# Mutating a helical minibinder against a DUF4352 domain

The surface this binder covers is a stretch of strands and neighbouring loops on a DUF4352 domain-containing protein from a Gemmatimonadota bacterium. The 89-residue minibinder reaches it with its first and third helices. Every structure and binding outcome here is computed, not measured.

Target: MGDPPSAVGEPVDVTGRIELVNDPGAYDAETRVLDLWIRLKNVSAAPIAGPVEVEIRKFGSGMDDTFAEFAPEVLNADNGARGPGARFVYDEALGTEGVLPPGGVSGAMLWRFRLAEPIRVPNLHVYVTGREVP

Starting binder: NEEKEFENLLRYYINFFLSLQSARLSAEQKVEASMDFLDKTKFPSEELMKDVFENFLDDIMESAPDEKEREKLSKRLYKFFEKKIEERR

Computed backbone of the complex, before any changes:
């Protein structure tokens, strides 16, 4: 029997180490579909190992339930969630190394939303996990 | 045109707001940045400007450490917003 399994690869909170970079996107007024192309930038001094997962924790104004009905619907989350809890997994976007080095920027992933009527500006709060590199 | 202006607003606002979430700014720093955004951004309508303001206000309510600072910063942001709305009209 070998040594006990390492804690390497357990996800940790890297929200404060990641800056979201928004490439040009698109909005279709007829369908109210908003496309955002989002890259991850590691703004910390240490590498972040993938997969790096972004969870949308909240959107809309954040006021009580009176604004919940104006929240956008997430159309293409990797976990199939359509509201809070929607997750986008940056794996292939980290390249063949699967690591986001200090100052490194990932490939873009599409975040697609349908906006409610009346149209409100989305208020996105995110939580990001990744893994430490020894 | 109006659709392009709306697309620009959405793109710029979301990038700004996501940056605010990444940065570990104090509530006061968030108010400063938010006022700057409201000042520099061309809004397609008063309604959308109000939406953005309400999102900023909500963020301060979550970020401020105590009631005294929350009230102080909220009043400052609200007063600035009223000024910007008046200028638009």
């Amino acid at each position: 029997m070998g040594d006990p399994p390492s804690a390497v690869g357990e996800p940790v909170d890297v929200t404060g180490r990641i800056e979201l970079v928004n490439d040009p996107g698109a909005y279709d007024a007829e369908t109210r579909v908003l496309d955002l192309w989002i890259r991850l930038k590691n703004v910390s001094a240490a590498p972040i190992a993938g997969p790096v997962e972004v969870e949308i924790r909240k959107f809309g104004s954040g006021m009580d339930d009176t604004f919940a009905e104006f929240a956008p619907e997430v159309l293409n989350a990797d976990n199939g969630a359509r509201g809070p809890g929607a997750r986008f997994v940056y794996d292939e976007a980290l390249g063949t190394e699967g690591v986001l080095p200090p100052g490194g920027v990932s490939g873009a992933m599409l975040w697609r939303f349908r906006l409610a009527e009346p149209i409100r500006v989305p208020n996105l709060h995110v939580y990001v996990t990744g893994r430490e590199v020894p | 045109n109006e659709e392009k202006e709306f697309e620009n607003l959405l793109r710029y606002y979301i990038n700004f707001f996501l940056s605010l979430q990444s940065a570990r700014l104090s509530a006061e720093q968030k108010v400063e940045a938010s006022m700057d955004f409201l000042d520099k951004t061309k809004f397609p309508s008063e309604e959308l400007m109000k939406d953005v303001f309400e999102n900023f206000l909500d963020d301060i309510m979550e970020s401020a450490p105590d009631e005294k600072e929350r009230e102080k910063l909220s009043k400052r942001l609200y007063k600035f917003f009223e000024k910007k709305i008046e200028e638009r009209r």

Binder helix 1 lies across target Y27, L34, L36 and V121 through H125, while helix 3 meets target R120, V121, N123 and K58. Each mutant is built on, and compared with, the best design so far: the incumbent.

## F6→M/S19→N/V52→L

This mutant is predicted to bind worse than the starting design. Binder F6 normally rests on target Y27 and I119, V52 touches target V121, and S19 has no steady partner. The mutant cannot be placed reliably, so the cause stays open.

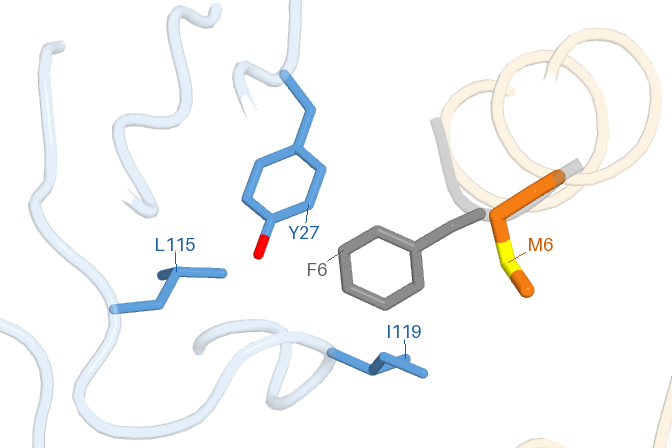
F6→M near target Y27, L115 and I119, with the old side chain gray, the new one orange and target residues blue. Dashes in these pictures mark polar contacts in a single prediction; some don't hold up in repeat predictions, and the text doesn't count them.

## F6→L/L10→Q

The mutant shows poorer predicted binding. Its placement is uncertain, but binder L10 normally covers target Y27, L34 and V121. Polar glutamine plausibly suits that greasy patch badly, and the neighbouring F6 ring is gone too.

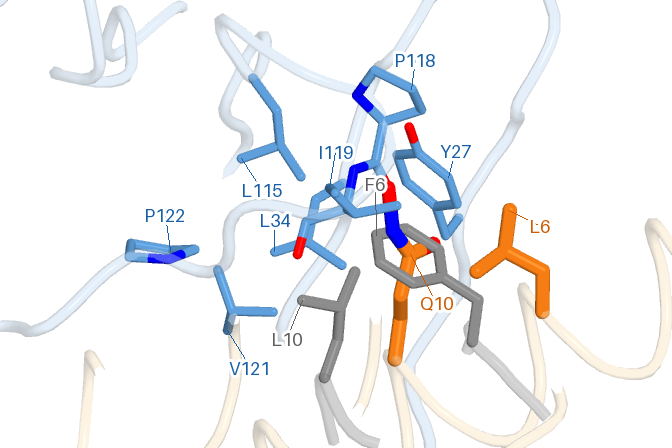
L10→Q and F6→L near target Y27, L34 and V121.

## N15→Q/D51→L/D58→T

Here predicted affinity drops, and no trustworthy complex emerges. Binder D51 and D58 form salt bridges with target R120 and K58, which neither replacement can do. Binder N15, against target N22, also changes, so blame is hard to assign.

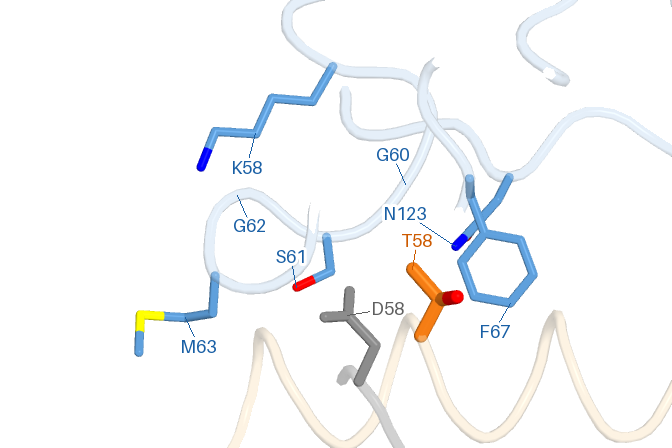
D58→T near target K58, S61 and N123.

## N15→S/F17→N

Probably a far better binder, and the new incumbent. Binder F17 only leans on target N123, L124 and H125, whereas asparagine hydrogen-bonds to N123 and the L124 backbone. Satisfying those polar groups may help, although binder S15, which just grazes target N22, arrives with it. The gain comes despite binder D58 losing its salt bridge.

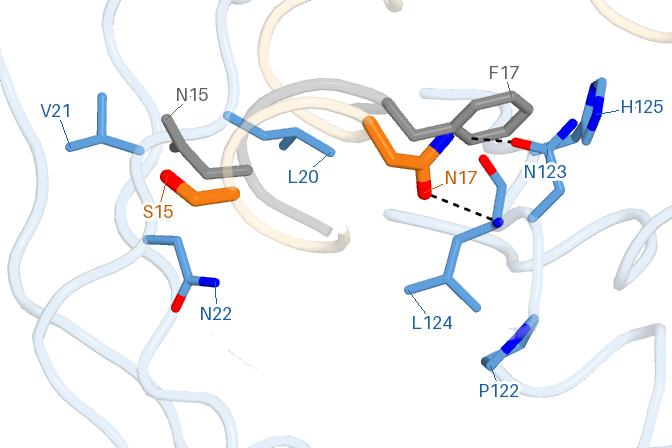
F17→N and N15→S near target N22, N123 and L124.

## L9→E/L10→Y/D58→S

These mutations are expected to lower binding sharply, and leave no dependable model. Tyrosine may crowd binder L10's place against target Y27 and L115, while E9 brings charge near target V121. Binder D58's hydrogen bond to target S61 is also at stake.

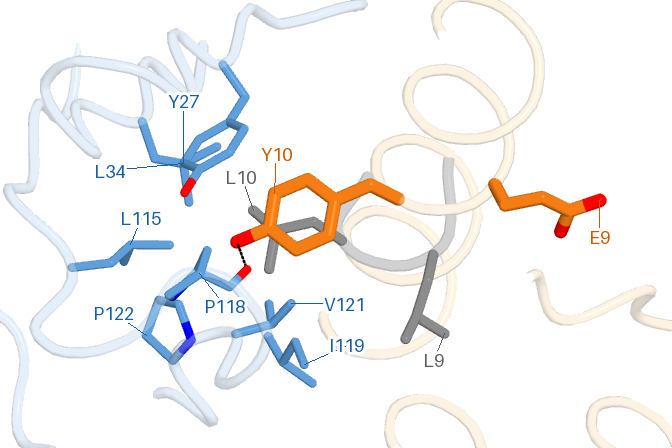
L10→Y and L9→E near target Y27, L115 and V121.

## L10→I/A23→E

This pair is predicted to bind worse than the incumbent. Binder position 10 trades target Y27 and L115 for L34 and V121, and E23 loses alanine's contact with target G16. Isoleucine branches closer to the backbone than leucine, so shape may matter alongside hydrophobicity.

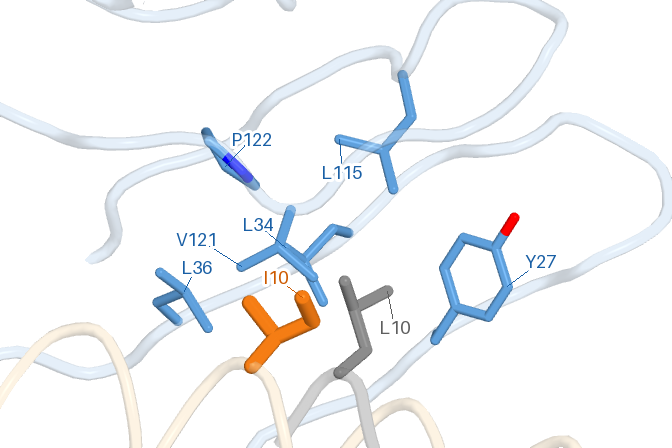
L10→I near target Y27, L34 and V121.

## Q21→N/D51→N/D59→T

The mutant shows better predicted binding and becomes the incumbent. The shorter binder N21 keeps its hydrogen bond to the target L124 backbone and adds one to target N123, which T59 now only brushes. Binder N51 retains the bond to the target V121 backbone. The rearranged hydrogen bonds may explain the gain, but no mutation is isolated.

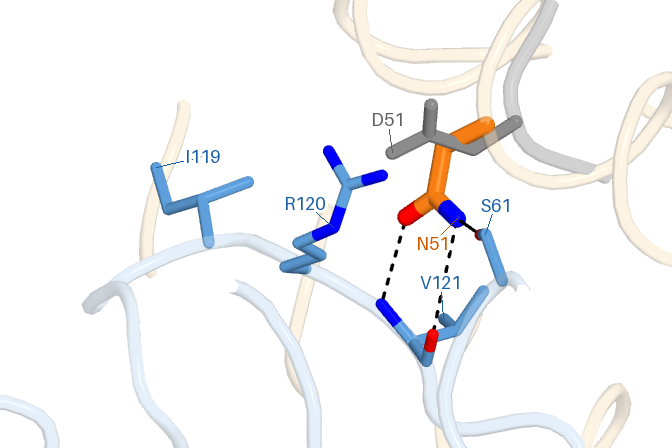
D51→N near target R120 and V121.

## R11→F/Y12→E/N17→F

Predicted affinity is about unchanged, so the incumbent stays. Binder F11 gains packing against target G25, A26, Y27 and L34, while F17 gives up asparagine's hydrogen bonds. Position 12 makes no steady contact either way. Gain and loss may cancel; in this combination, N17 is dispensable.

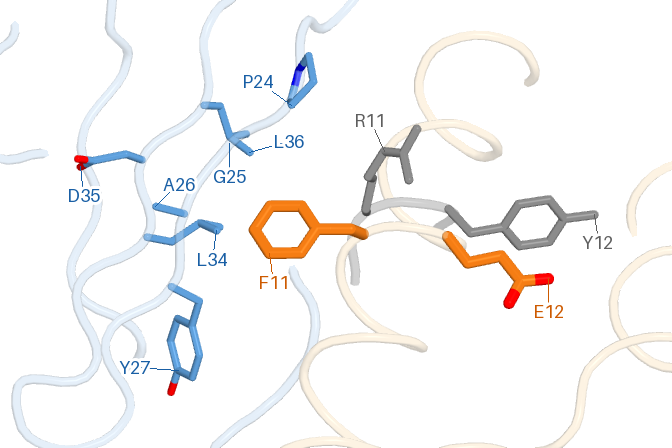
R11→F and Y12→E near target G25, A26, Y27 and L34.

## Y13→W/N51→W/D58→S

Probably a much worse binder, with no credible docking. Binder Y13 and N51 hydrogen-bond to the target backbone at P122 and V121, and bulky tryptophans may not fit there. Serine also removes the charge that pairs binder D58 with target K58.

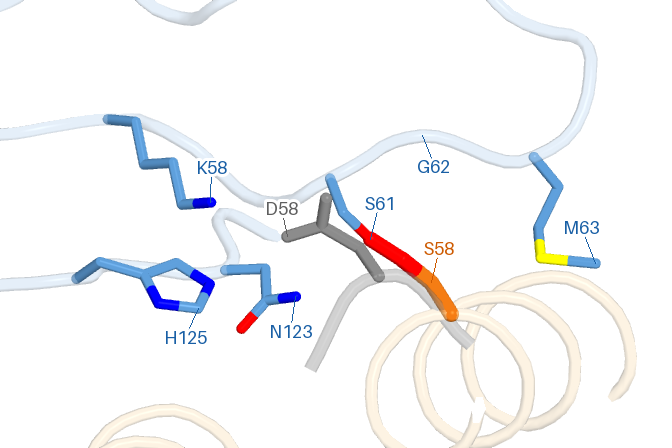
D58→S near target K58, N123 and H125.

## I14→L/N21→Q/E62→F

Introducing these should lower binding greatly, by the predictions. Binder position 14 slides from target L36 to L34, and Q21 loses the hydrogen bond to target N123. Binder F62 touches target H125 but sacrifices the salt bridge with target K58. Any of these could contribute.

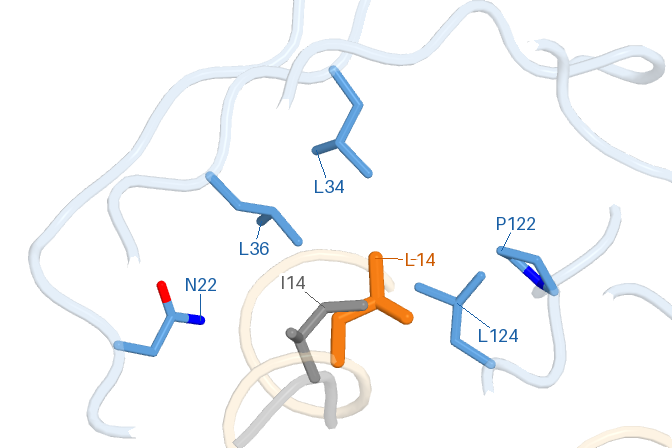
I14→L near target L34, L36 and P122.

## I14→L/S15→N/N17→Q

This mutant is a worse predicted binder than the incumbent. Binder Q17 preserves asparagine's hydrogen bonds, so suspicion falls more on L14, which loses target P122, and N15, which loses serine's hydrogen bond to target N22.

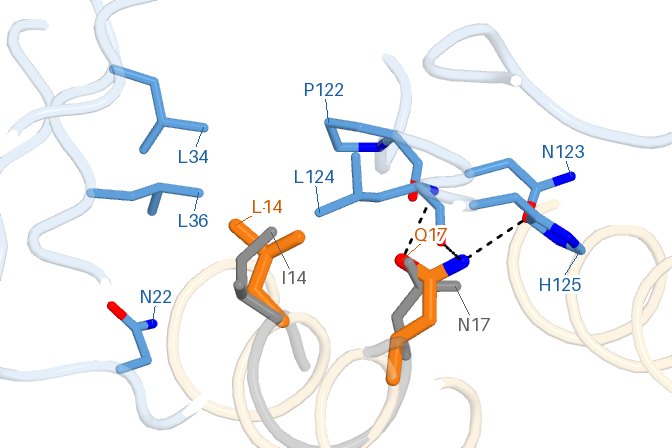
N17→Q and I14→L near target L36, P122, N123 and L124.

## E2→Y/L48→E

The pair shows far poorer predicted binding. Binder E2 and L48 both touch target I119, and neither replacement holds a steady contact. Glutamate is a poor substitute for leucine against a hydrophobic side chain, which may explain part of the loss.

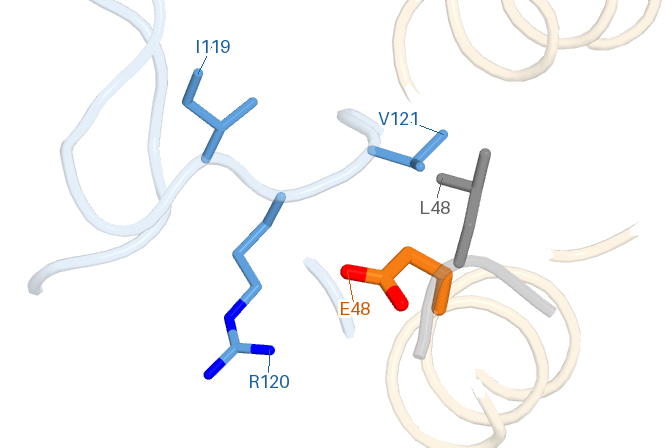
L48→E near target I119, R120 and V121.

## F6→L/L48→A

Predicted affinity falls steeply, and the binder's position becomes uncertain. Binder F6 spans target Y27, I119, R120 and V121, with L48 also on I119. Shrinking both presumably leaves that patch poorly covered.

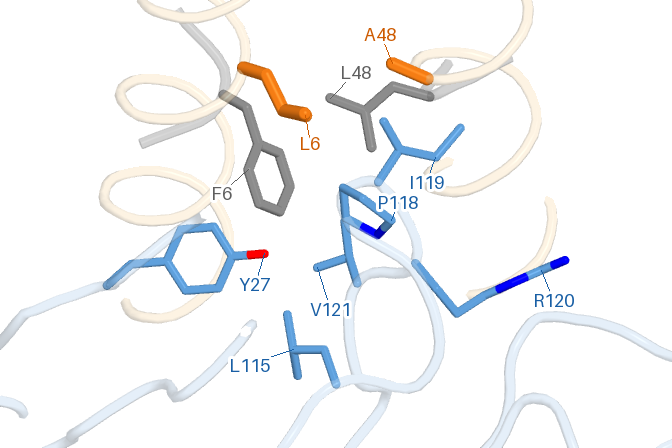
F6→L and L48→A near target Y27, I119 and V121.

## E2→R/L10→S/D58→E

Probably a far worse binder. Small, polar S10 abandons target Y27, L34 and V121, and binder R2 lets go of target I119. Binder E58 hydrogen-bonds to target S61 and N123 but no longer pairs with target K58. The lost hydrophobic packing is a likely contributor.

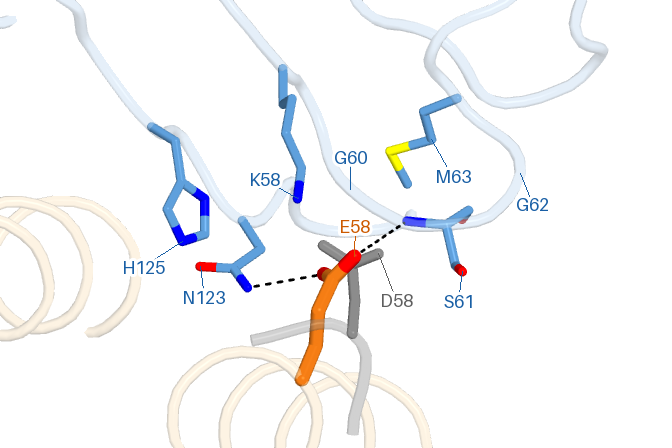
D58→E near target K58, S61 and N123.

## F6→V/N21→Q

These mutations are expected to weaken binding. Binder V6 reaches only target Y27, losing I119, R120 and V121. Binder Q21 keeps its hydrogen bonds this time, though not its packing on target H125, so the missing ring looks the likelier cause.

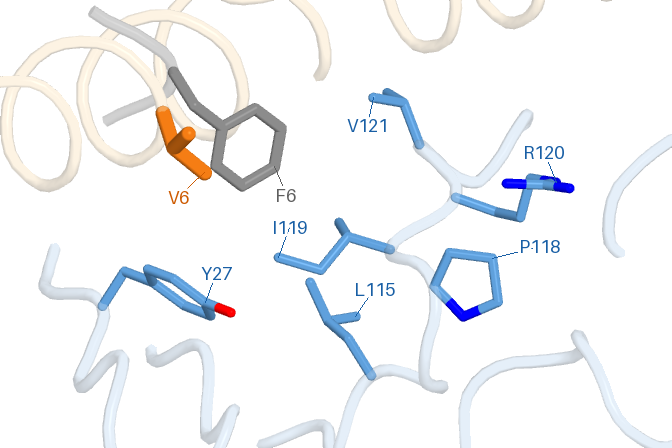
F6→V near target Y27, I119 and V121.

## Y12→A/E46→D/R70→K

This mutant is predicted to bind far better and becomes the incumbent. None of these binder positions steadily touches the target, before or after. Elsewhere, binder S22 gains a hydrogen bond to target E19, while some packing is gained and some lost. The contacts do not explain so large a gain.

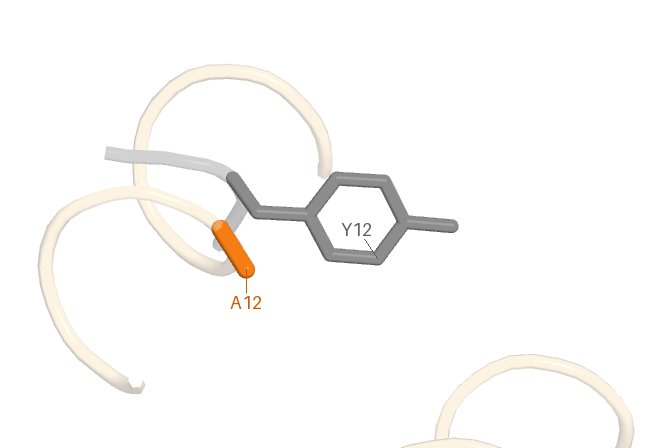
Y12→A, with no target residue close enough to draw.

## L10→I/N51→Q/D58→E

The mutant shows much poorer predicted binding. Binder Q51 and E58 keep their hydrogen bonds to the target backbone. However, I10 again loses target Y27, and binder F6 loses target L115 and V121, which suggests disturbed hydrophobic packing.

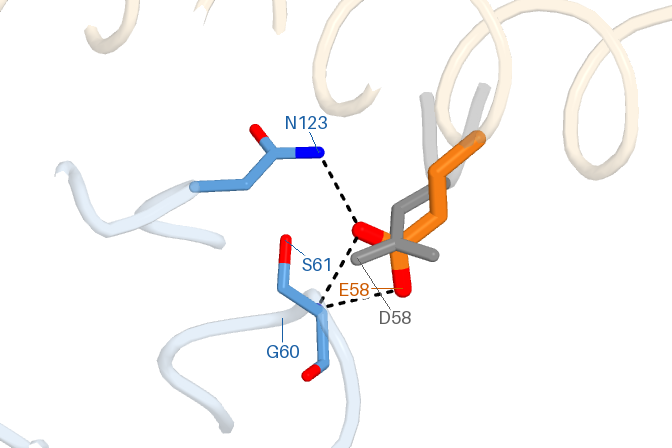
D58→E near target G60, S61 and N123.

## N21→W/R24→Y/N55→T

Predicted affinity drops sharply, and the binder shifts on the target. Binder W21 loses the hydrogen bond to target N123, and Y24 loses the salt bridge with target E19. Binder T55 drops the bonds to target V121 and N123. Together, these polar links may hold the binder in register.

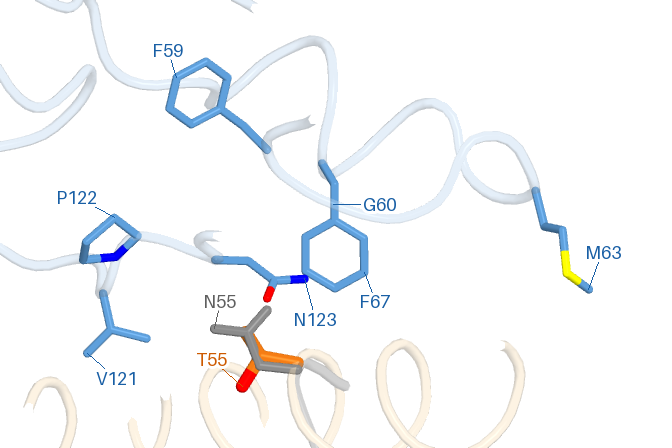
N55→T near target V121, P122 and N123.

## The resulting design

The overall best carries Y12→A/N15→S/F17→N/Q21→N/E46→D/D51→N/D59→T/R70→K. It is predicted to bind far better than the start, through a confidently modelled interface.

Final binder: NEEKEFENLLRAYISFNLSLNSARLSAEQKVEASMDFLDKTKFPSDELMKNVFENFLDTIMESAPDEKEKEKLSKRLYKFFEKKIEERR

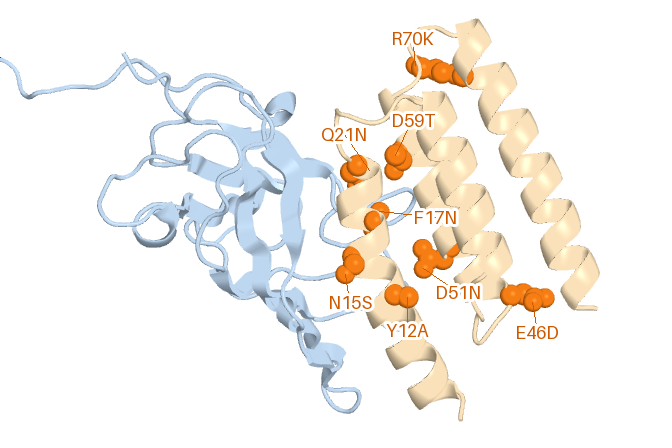
The final complex, with the target pale blue, the binder pale orange and changed side chains as orange spheres.

## What this target wants

Mutations always came in groups, so these preferences are inferences. The predictions favor hydrophobic cover for target Y27, L34, L36, L115 and I119: an aromatic ring at binder position 6, leucine at 10 and isoleucine at 14. Every mutant replacing one of these fares worse, even with similar side chains, as do both that replace binder L48.

Along target V121 through L124, the predictions favor hydrogen bonding, much of it to the backbone. Binder Y13 and asparagines at 17, 21, 51 and 55 supply it, although phenylalanine at 17 is tolerated alongside F11. Binder S15 adds a bond to target N22.

At the edges, the favored design pairs binder R24 with target E19, E62 with target K58, and D58 with target S61. The predictions argue against small or polar residues on the hydrophobic patch, tryptophans among the hydrogen-bonding positions, and replacing binder D58.